Client: Which surface of the target does this minibinder cover?

Consultant: The target is a pyridoxamine 5'-phosphate oxidase N-terminal domain-containing protein. The binder lays its fourth helix across a patch of helices and loops, and its tail reaches the neighboring strands. All structures and binding outcomes here come from computation, not measurement.

Client: The target sequence is: MLSDNTKEFLAGNHQAVLTTFRRDGGAQMSIITVGAYRAGAAFTTTDDRAKLMNLKRNPRCSLLVSQDSWRSYVVLEGQAHVLAADNTDAEELKHALRDVYRSASGGKEHPDWDDYDRAMVEDKRAAVVVVPDRVYGTAV

The starting binder is: SLRDLLQFLSEDMIDRIFREFESRDPDDVIEEIVEYLREKGNFTDEQLKKIRRELYIFAYLDN

Predicted complex (target, then binder):
Amino acid sequence: MLSDNTKEFLAGNHQAVLTTFRRDGGAQMSIITVGAYRAGAAFTTTDDRAKLMNLKRNPRCSLLVSQDSWRSYVVLEGQAHVLAADNTDAEELKHALRDVYRSASGGKEHPDWDDYDRAMVEDKRAAVVVVPDRVYGTAV
Amino acid sequence: SLRDLLQFLSEDMIDRIFREFESRDPDDVIEEIVEYLREKGNFTDEQLKKIRRELYIFAYLDN
């Protein structure tokens, strides 16, 4: 369960570094945009990205969310839950992808949700929810 | 996606847009760019709609 401080931090800060793990155990890191979602934080990615392939094989990951200044941060360490066309009802996935956009943008609406939905299908985009079992960092 | 944006916009223009996002509200930047492209007349209304959609996705979901 995320603390109120962590939820507040995620509501105001969306730049993050995600760590996933390759087959050989090496860390693969990438910059992503995140927002608070369900029991953790979420981002989207397309089905051909290394981070998604890694998470499908090994859902263990760490998500460092930082201020613009990089003076304060929170790490969500835990498990990724992938919502994609091959495992999620289309209507449920549509709304999840919309909600992740709202959260990752700091509460904004996309100007044309129907067109956004078409882009999500065209891109084969997945929503990834990182549910932490450990939370640490300077802003915890 | 970036791939979709590259069908319409040069890498130089996309780089300039991304730099503008660092210092300005992305919504304002995107709407200014879409209006600029409309005034230039190089794109149909359907192409401008797609460019606008992809700029918002780029700003808030892609890195």

That is our first working design. One mutant changes binder Arg53 to Phe and Leu61 to Val. Arg53 lies against target Asp115, Tyr116 and Ala119, forming salt bridges with Asp115 and Glu122 near the like-charged Arg118. Leu61 touches target Tyr101 and Tyr116. I claim better predicted binding. Agree or disagree?

Consultant: Disagree; it is predicted to bind far worse, with no reliable placement on the target. Phe cannot form salt bridges, and Val may be too short to reach the tyrosines, but either could be responsible.

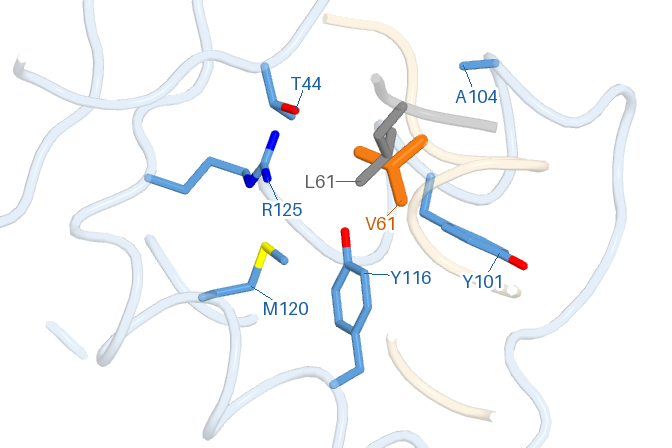
Leu61 to Val, overlaid on the working design near target Tyr101 and Tyr116, with the old side chain gray, the new one orange and target residues blue. Only one of the repeated predictions is pictured each time, with dashes for its possible hydrogen bonds; some don't hold up in repeat predictions, and the text doesn't count them.

Client: Binder Lys50, on the fourth helix, has no lasting target contact. Does Lys50 to His improve predicted binding?

Consultant: No, it is a large predicted regression, and the binding mode becomes uncertain. The contacts do not explain why.

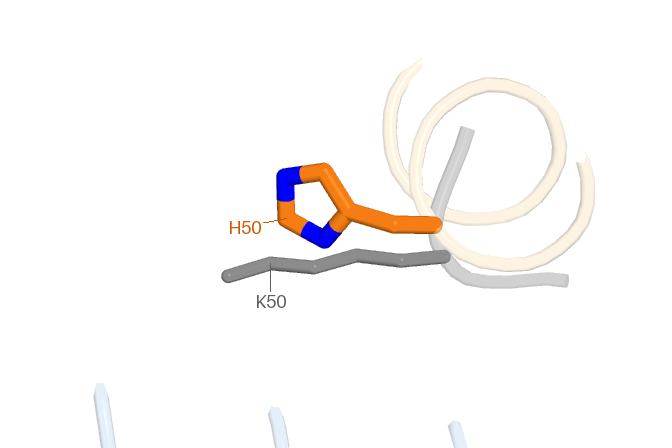
Lys50 to His, with no target residue near enough to draw.

Client: Binder Asp27, on the third helix, touches target Lys108 and forms a salt bridge with it. Binder Glu54 sits near the like-charged target Asp123. Do Asp27 to Ser and Glu54 to Gln together strengthen or weaken the modelled complex?

Consultant: They weaken it in the model. Ser27 only grazes Lys108, and Gln54 holds no contact. Binder Ile57 also leaves target Tyr116, and binder Tyr60 loses its hydrogen bond to Lys108. These losses may outweigh any relief from repulsion, though neither replacement is isolated.

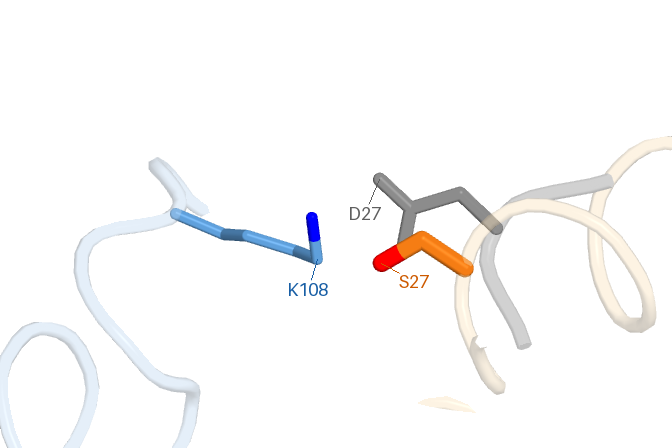
Asp27 to Ser beside target Lys108.

Client: Give me a call on binder Asp27 to Asn alone, at that same bridge to target Lys108: keep, cut or indifferent?

Consultant: Indifferent; predicted binding is flat, so Asp stays. Asn27 still rests against Lys108, although the salt bridge and binder Tyr60's hydrogen bond are gone. Asn is nearly the same shape as Asp, which suggests that fit matters more than charge here.

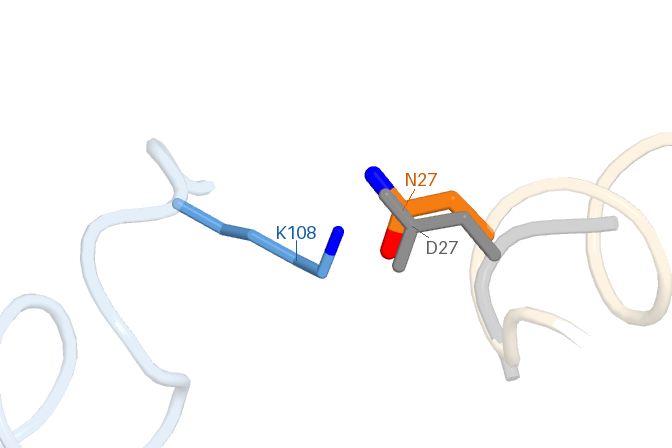
Asp27 to Asn beside target Lys108.

Client: In the binder's tail, Asp62 pairs with target Arg125. I claim Asp62 to Arg makes a better predicted binder. Agreed?

Consultant: I disagree; the prediction is about equal, and we retain Asp. Arg62 lies against target Ile31 and Ile32 and makes a backbone hydrogen bond to Thr33, while binder Asn63 trades target Ile32 for Thr45. The tail seems flexible enough to replace a lost salt bridge with other contacts.

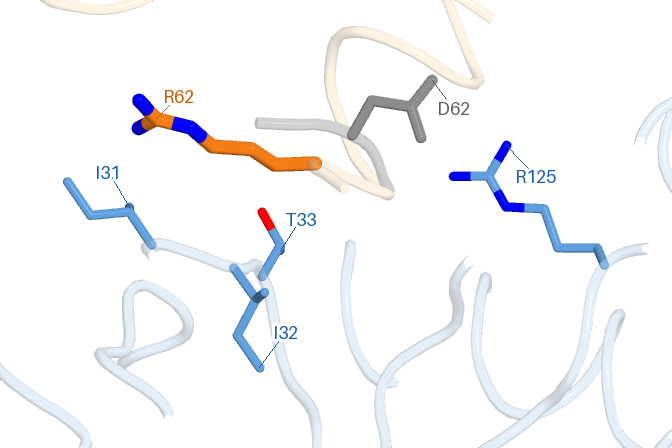
Asp62 to Arg with target Ile31, Ile32, Thr33 and Arg125.

Client: Back at binder Asp27, paired with target Lys108, is Asp27 to Gln a predicted improvement?

Consultant: No, a severe regression in the prediction, with no dependable bound arrangement. Asn lacks the charge too and is tolerated, so Gln's extra length is the likelier problem.

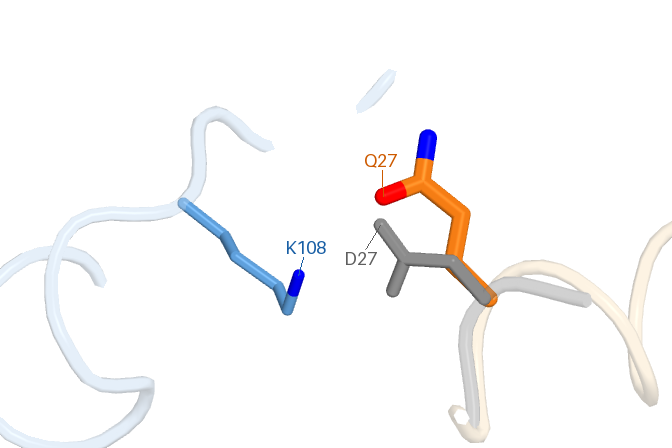
Asp27 to Gln beside target Lys108.

Client: Binder Leu61 rests against target Tyr101 and Tyr116. Does Leu61 to His strengthen or weaken the predicted complex?

Consultant: It is predicted to weaken it greatly, leaving the binder's position unresolved. A rigid, polar ring probably fits poorly where leucine's branched hydrocarbon meets the tyrosines.

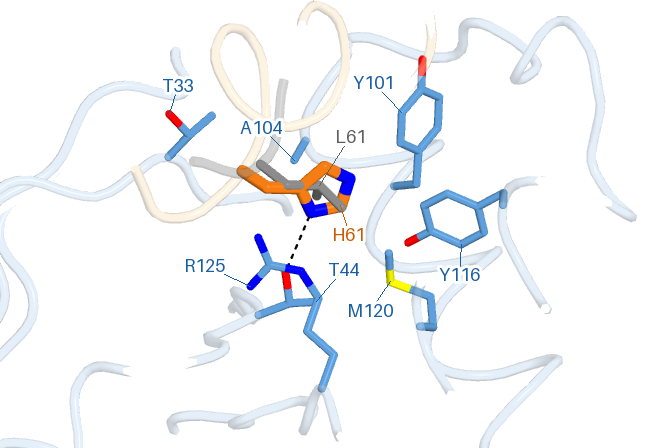
Leu61 to His near target Tyr101, Tyr116 and Met120.

Client: Binder Ile57, one helical turn earlier, touches target Tyr116 and Met120. What is your call on Ile57 to Tyr?

Consultant: Cut; predicted binding worsens sharply, and no convincing complex emerges. The hydrophobic spot that takes Ile may have no room for a large ring with a hydroxyl.

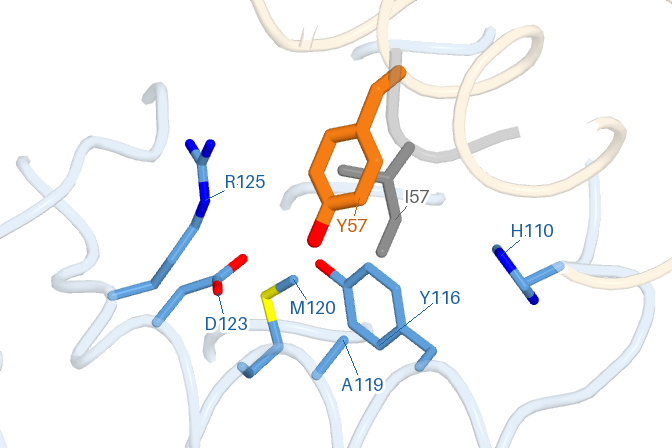
Ile57 to Tyr near target Tyr116 and Met120.

Client: Take binder Lys49 to Gln with Ile57 to Glu. Lys49 bridges to target Asp112 and touches Asp115, near Arg118; Ile57 meets Tyr116 and Met120. Would you agree that predicted binding is better?

Consultant: No; it is predicted to be far worse, with no trustworthy placement. Putting a carboxylate against a hydrophobic patch is probably costly, but the mutant also gives up a salt bridge, so the blame cannot be divided.

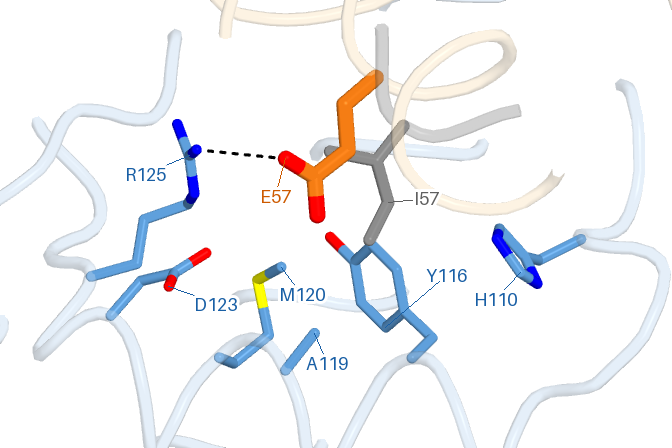
Ile57 to Glu near target Tyr116, Met120 and Asp123.

Client: Binder Arg53 bridges to target Asp115 and Glu122 and touches Tyr116 and Ala119, with Arg118 nearby. Does Arg53 to Thr improve predicted binding?

Consultant: Yes, it is a large predicted improvement, and this becomes the working design. Thr53 nestles against target His110 and Asp115 and hydrogen bonds to Asp115. Binder Lys50 now touches target Arg118 despite their like charges, while binder Lys49 is no longer near it. A small polar residue may let the helix seat better, and it removes Arg53's repulsion with Arg118. That seems worth more than the salt bridges.

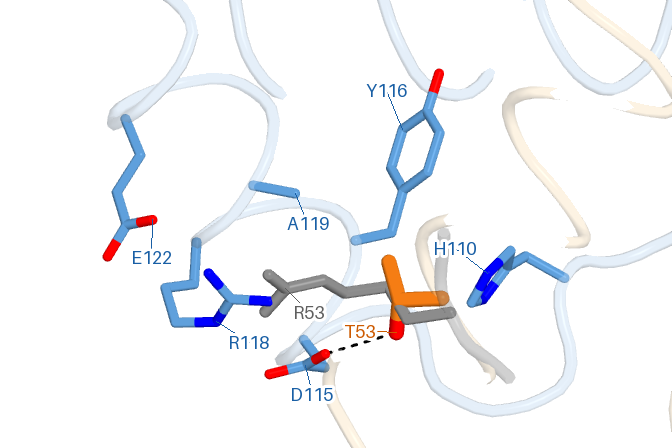
Arg53 to Thr with target His110, Asp115, Arg118 and Glu122.

Client: In this Thr53 design, binder Tyr56 lies on target His110 and Pro111, and Leu61 touches Thr44, Tyr101 and Tyr116. Do Tyr56 to Ile and Leu61 to Phe strengthen or weaken the modelled complex?

Consultant: They weaken it greatly in the model. Both positions keep their partners, with Ile56 adding target Tyr101 and Phe61 adding Val100. However, binder Ile57 loses target Tyr116, and binder Tyr60 loses Lys108 while gaining a backbone hydrogen bond to Thr33. The new shapes may shift the helix, so added contacts need not mean a better fit.

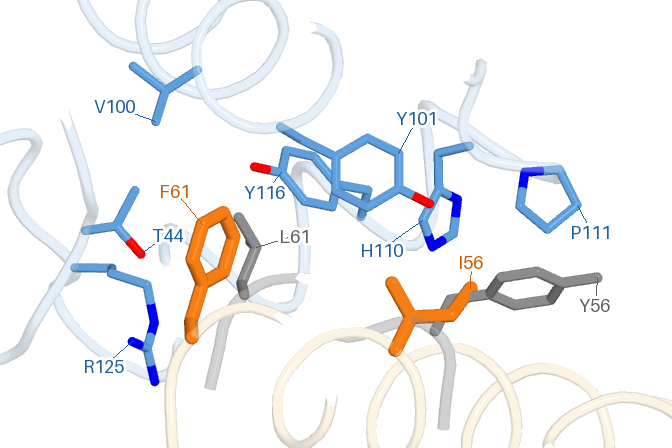
Leu61 to Phe and Tyr56 to Ile with target Val100, Tyr101, His110 and Pro111.

Client: Keep, cut or indifferent on binder Tyr56 to Glu alone, over target His110 and Pro111?

Consultant: Cut; predicted binding drops steeply, and the docking becomes uncertain. Aromatic rings pack well against proline and histidine, and Glu probably cannot replace that broad face.

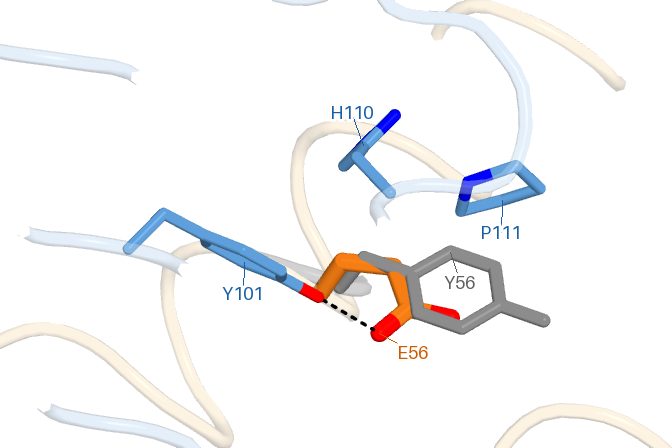
Tyr56 to Glu near target Tyr101, His110 and Pro111.

Client: Binder Tyr60 touches target Tyr101, Ser105 and Lys108, while Leu61 meets Thr44 and the tyrosines. I claim Tyr60 to Phe with Leu61 to Asp is predicted to bind better. Agree?

Consultant: Disagree; the prediction is far worse. Phe60 keeps the same partners. Asp61 hydrogen bonds to target Thr44 and, through the backbone, to Arg125, but leaves Tyr101 and Tyr116. New hydrogen bonds at binder Thr53 and Asn63 apparently do not compensate. Lost hydrophobic packing at 61 is the likelier cause, though it is not isolated.

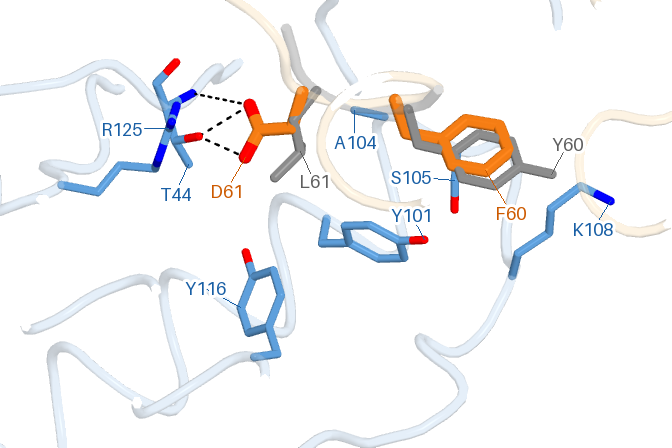
Leu61 to Asp and Tyr60 to Phe with target Thr44, Tyr101, Lys108 and Tyr116.

Client: Binder Lys49 now touches only target Asp115, and Glu54 remains near Asp123. Are Lys49 to Arg and Glu54 to Asp together a predicted improvement?

Consultant: No; predicted binding is neither better nor worse, so neither is carried forward. Arg49 forms salt bridges with target Asp112 and Asp115, and Asp54 has no persistent contact. That looks favorable, but water may compete for these charges, or the replacements may offset each other.

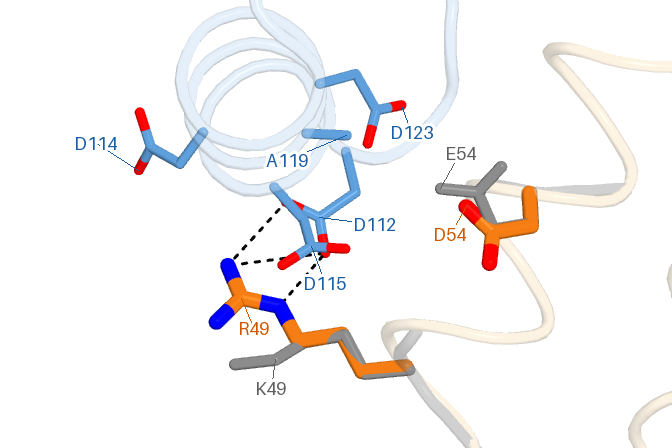
Lys49 to Arg and Glu54 to Asp with target Asp112, Asp115 and Asp123.

Client: Binder Ser1 just brushes target Asp123 and Arg125, while Thr53 touches His110 and hydrogen bonds to Asp115. Do Ser1 to Asn and Thr53 to Tyr strengthen or weaken the predicted complex?

Consultant: They are predicted to weaken it severely, leaving no settled binding mode. Crowding at 53 would fit the earlier Phe mutant too, but both rings come with a second replacement.

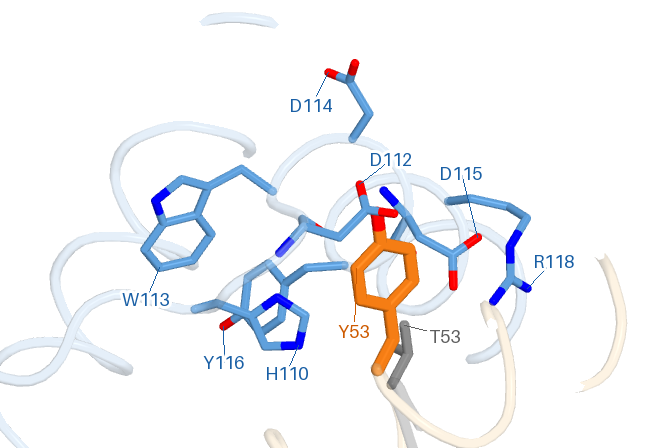
Thr53 to Tyr, overlaid on the working design near target His110, Asp115 and Tyr116.

Client: Binder Lys50 rests on target Arg118, and Leu61 on Thr44, Tyr101 and Tyr116. Your call on Lys50 to His with Leu61 to Met?

Consultant: Cut; predicted binding worsens. His50 still touches Arg118 and hydrogen bonds to it and to target Asp115, while Met61 keeps leucine's partners. Those contacts offer no clear reason for the decline.

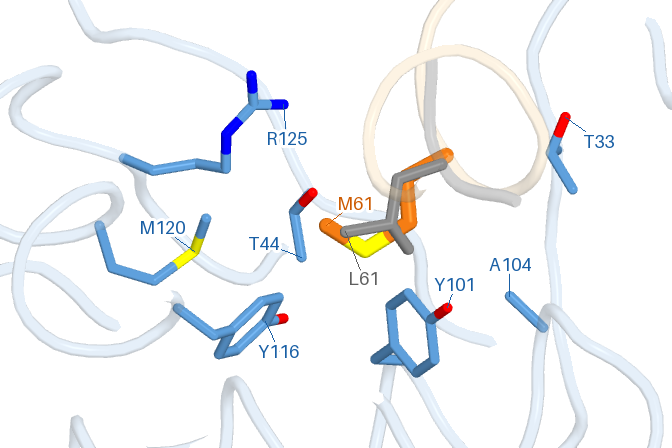
Leu61 to Met near target Thr44, Tyr101 and Tyr116.

Client: Binder Lys49 touches target Asp115, and the terminal Asn63 lies against Ile31 and Ile32 and hydrogen bonds to Thr33. I claim Lys49 to Arg with Asn63 to Arg is a better predicted binder. Agree or disagree?

Consultant: Agree, it is predicted to bind better, and both replacements enter the working design. Arg49 keeps Asp115 and bridges to target Asp112, while Arg63 only skims Ile31 and Thr33. The bridge may help, but Arg49 brings no predicted gain when paired with Asp54, so neither replacement earns sole credit.

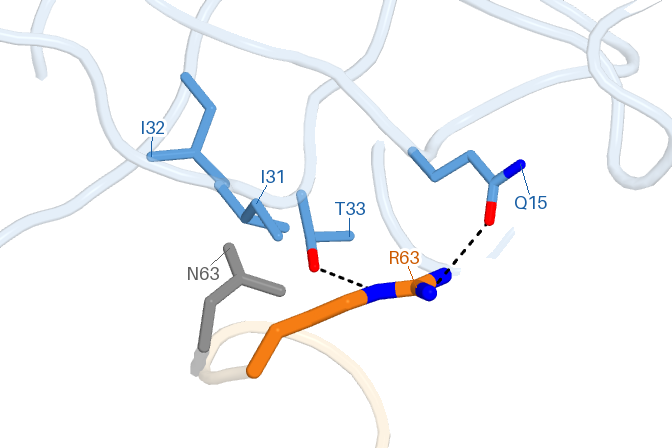
Asn63 to Arg near target Ile31, Ile32 and Thr33.

Client: In this design, binder Lys50 still lies against target Arg118. Does Lys50 to His alone improve predicted binding?

Consultant: No, it is a predicted regression. His50 again hydrogen bonds to target Asp115 and Arg118, while binder Asp27 stops packing against target Lys108. Every His50 mutant fares worse in the predictions, so Met61 need not explain the earlier decline. Histidine's lower tendency to form helices may contribute.

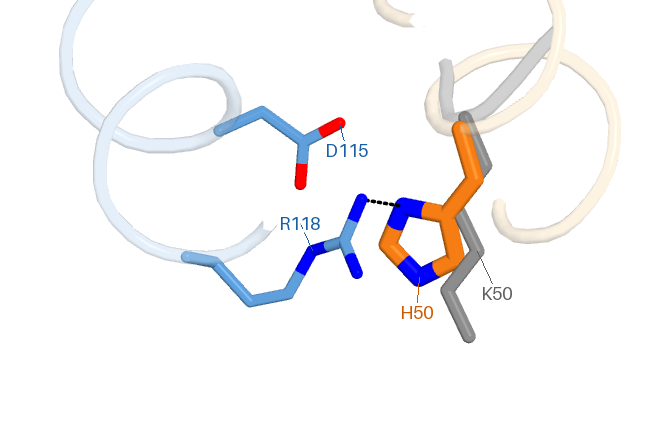
Lys50 to His with target Asp115 and Arg118.

Client: Which design comes out best overall?

Consultant: The one carrying Lys49 to Arg, Arg53 to Thr and Asn63 to Arg. It is predicted to bind far better than the start, with a confidently modelled interface. Its sequence is: SLRDLLQFLSEDMIDRIFREFESRDPDDVIEEIVEYLREKGNFTDEQLRKIRTELYIFAYLDR

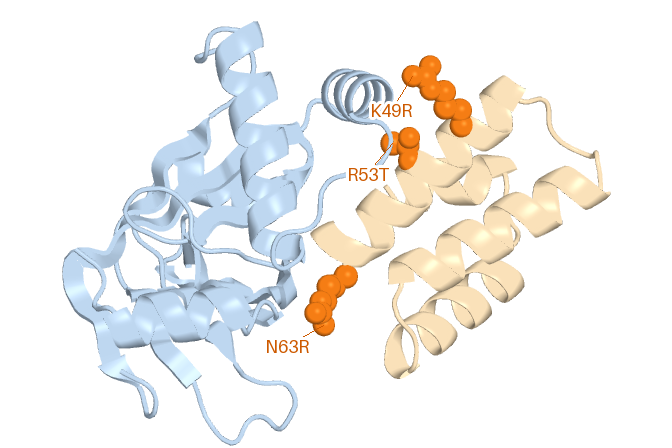
The whole final complex, with the target pale blue, the binder pale orange and side chains that differ from the start as orange spheres.

Client: What does this target want from a binder?

Consultant: The predictions favor a closely fitting hydrophobic face on the fourth helix: aromatic Tyr56 on target His110 and Pro111, Ile57 on Tyr116 and Met120, Tyr60 against Tyr101, Ser105 and Lys108, and Leu61 against Thr44, Tyr101 and Tyr116. At binder position 53 they favor small, polar Thr, hydrogen bonded to target Asp115.

Around that face, they support Asp or Asn at 27 beside target Lys108, a positive residue at 49 near Asp112 and Asp115, and Lys at 50. The tail at 62 and 63 appears more forgiving. They argue against Gln at 27, His at 50, acidic residues at 56, 57 or 61, and new rings at 57, 61 and probably 53, though some of that evidence comes from paired replacements. On this surface, the predictions reward fit more consistently than extra salt bridges or hydrogen bonds.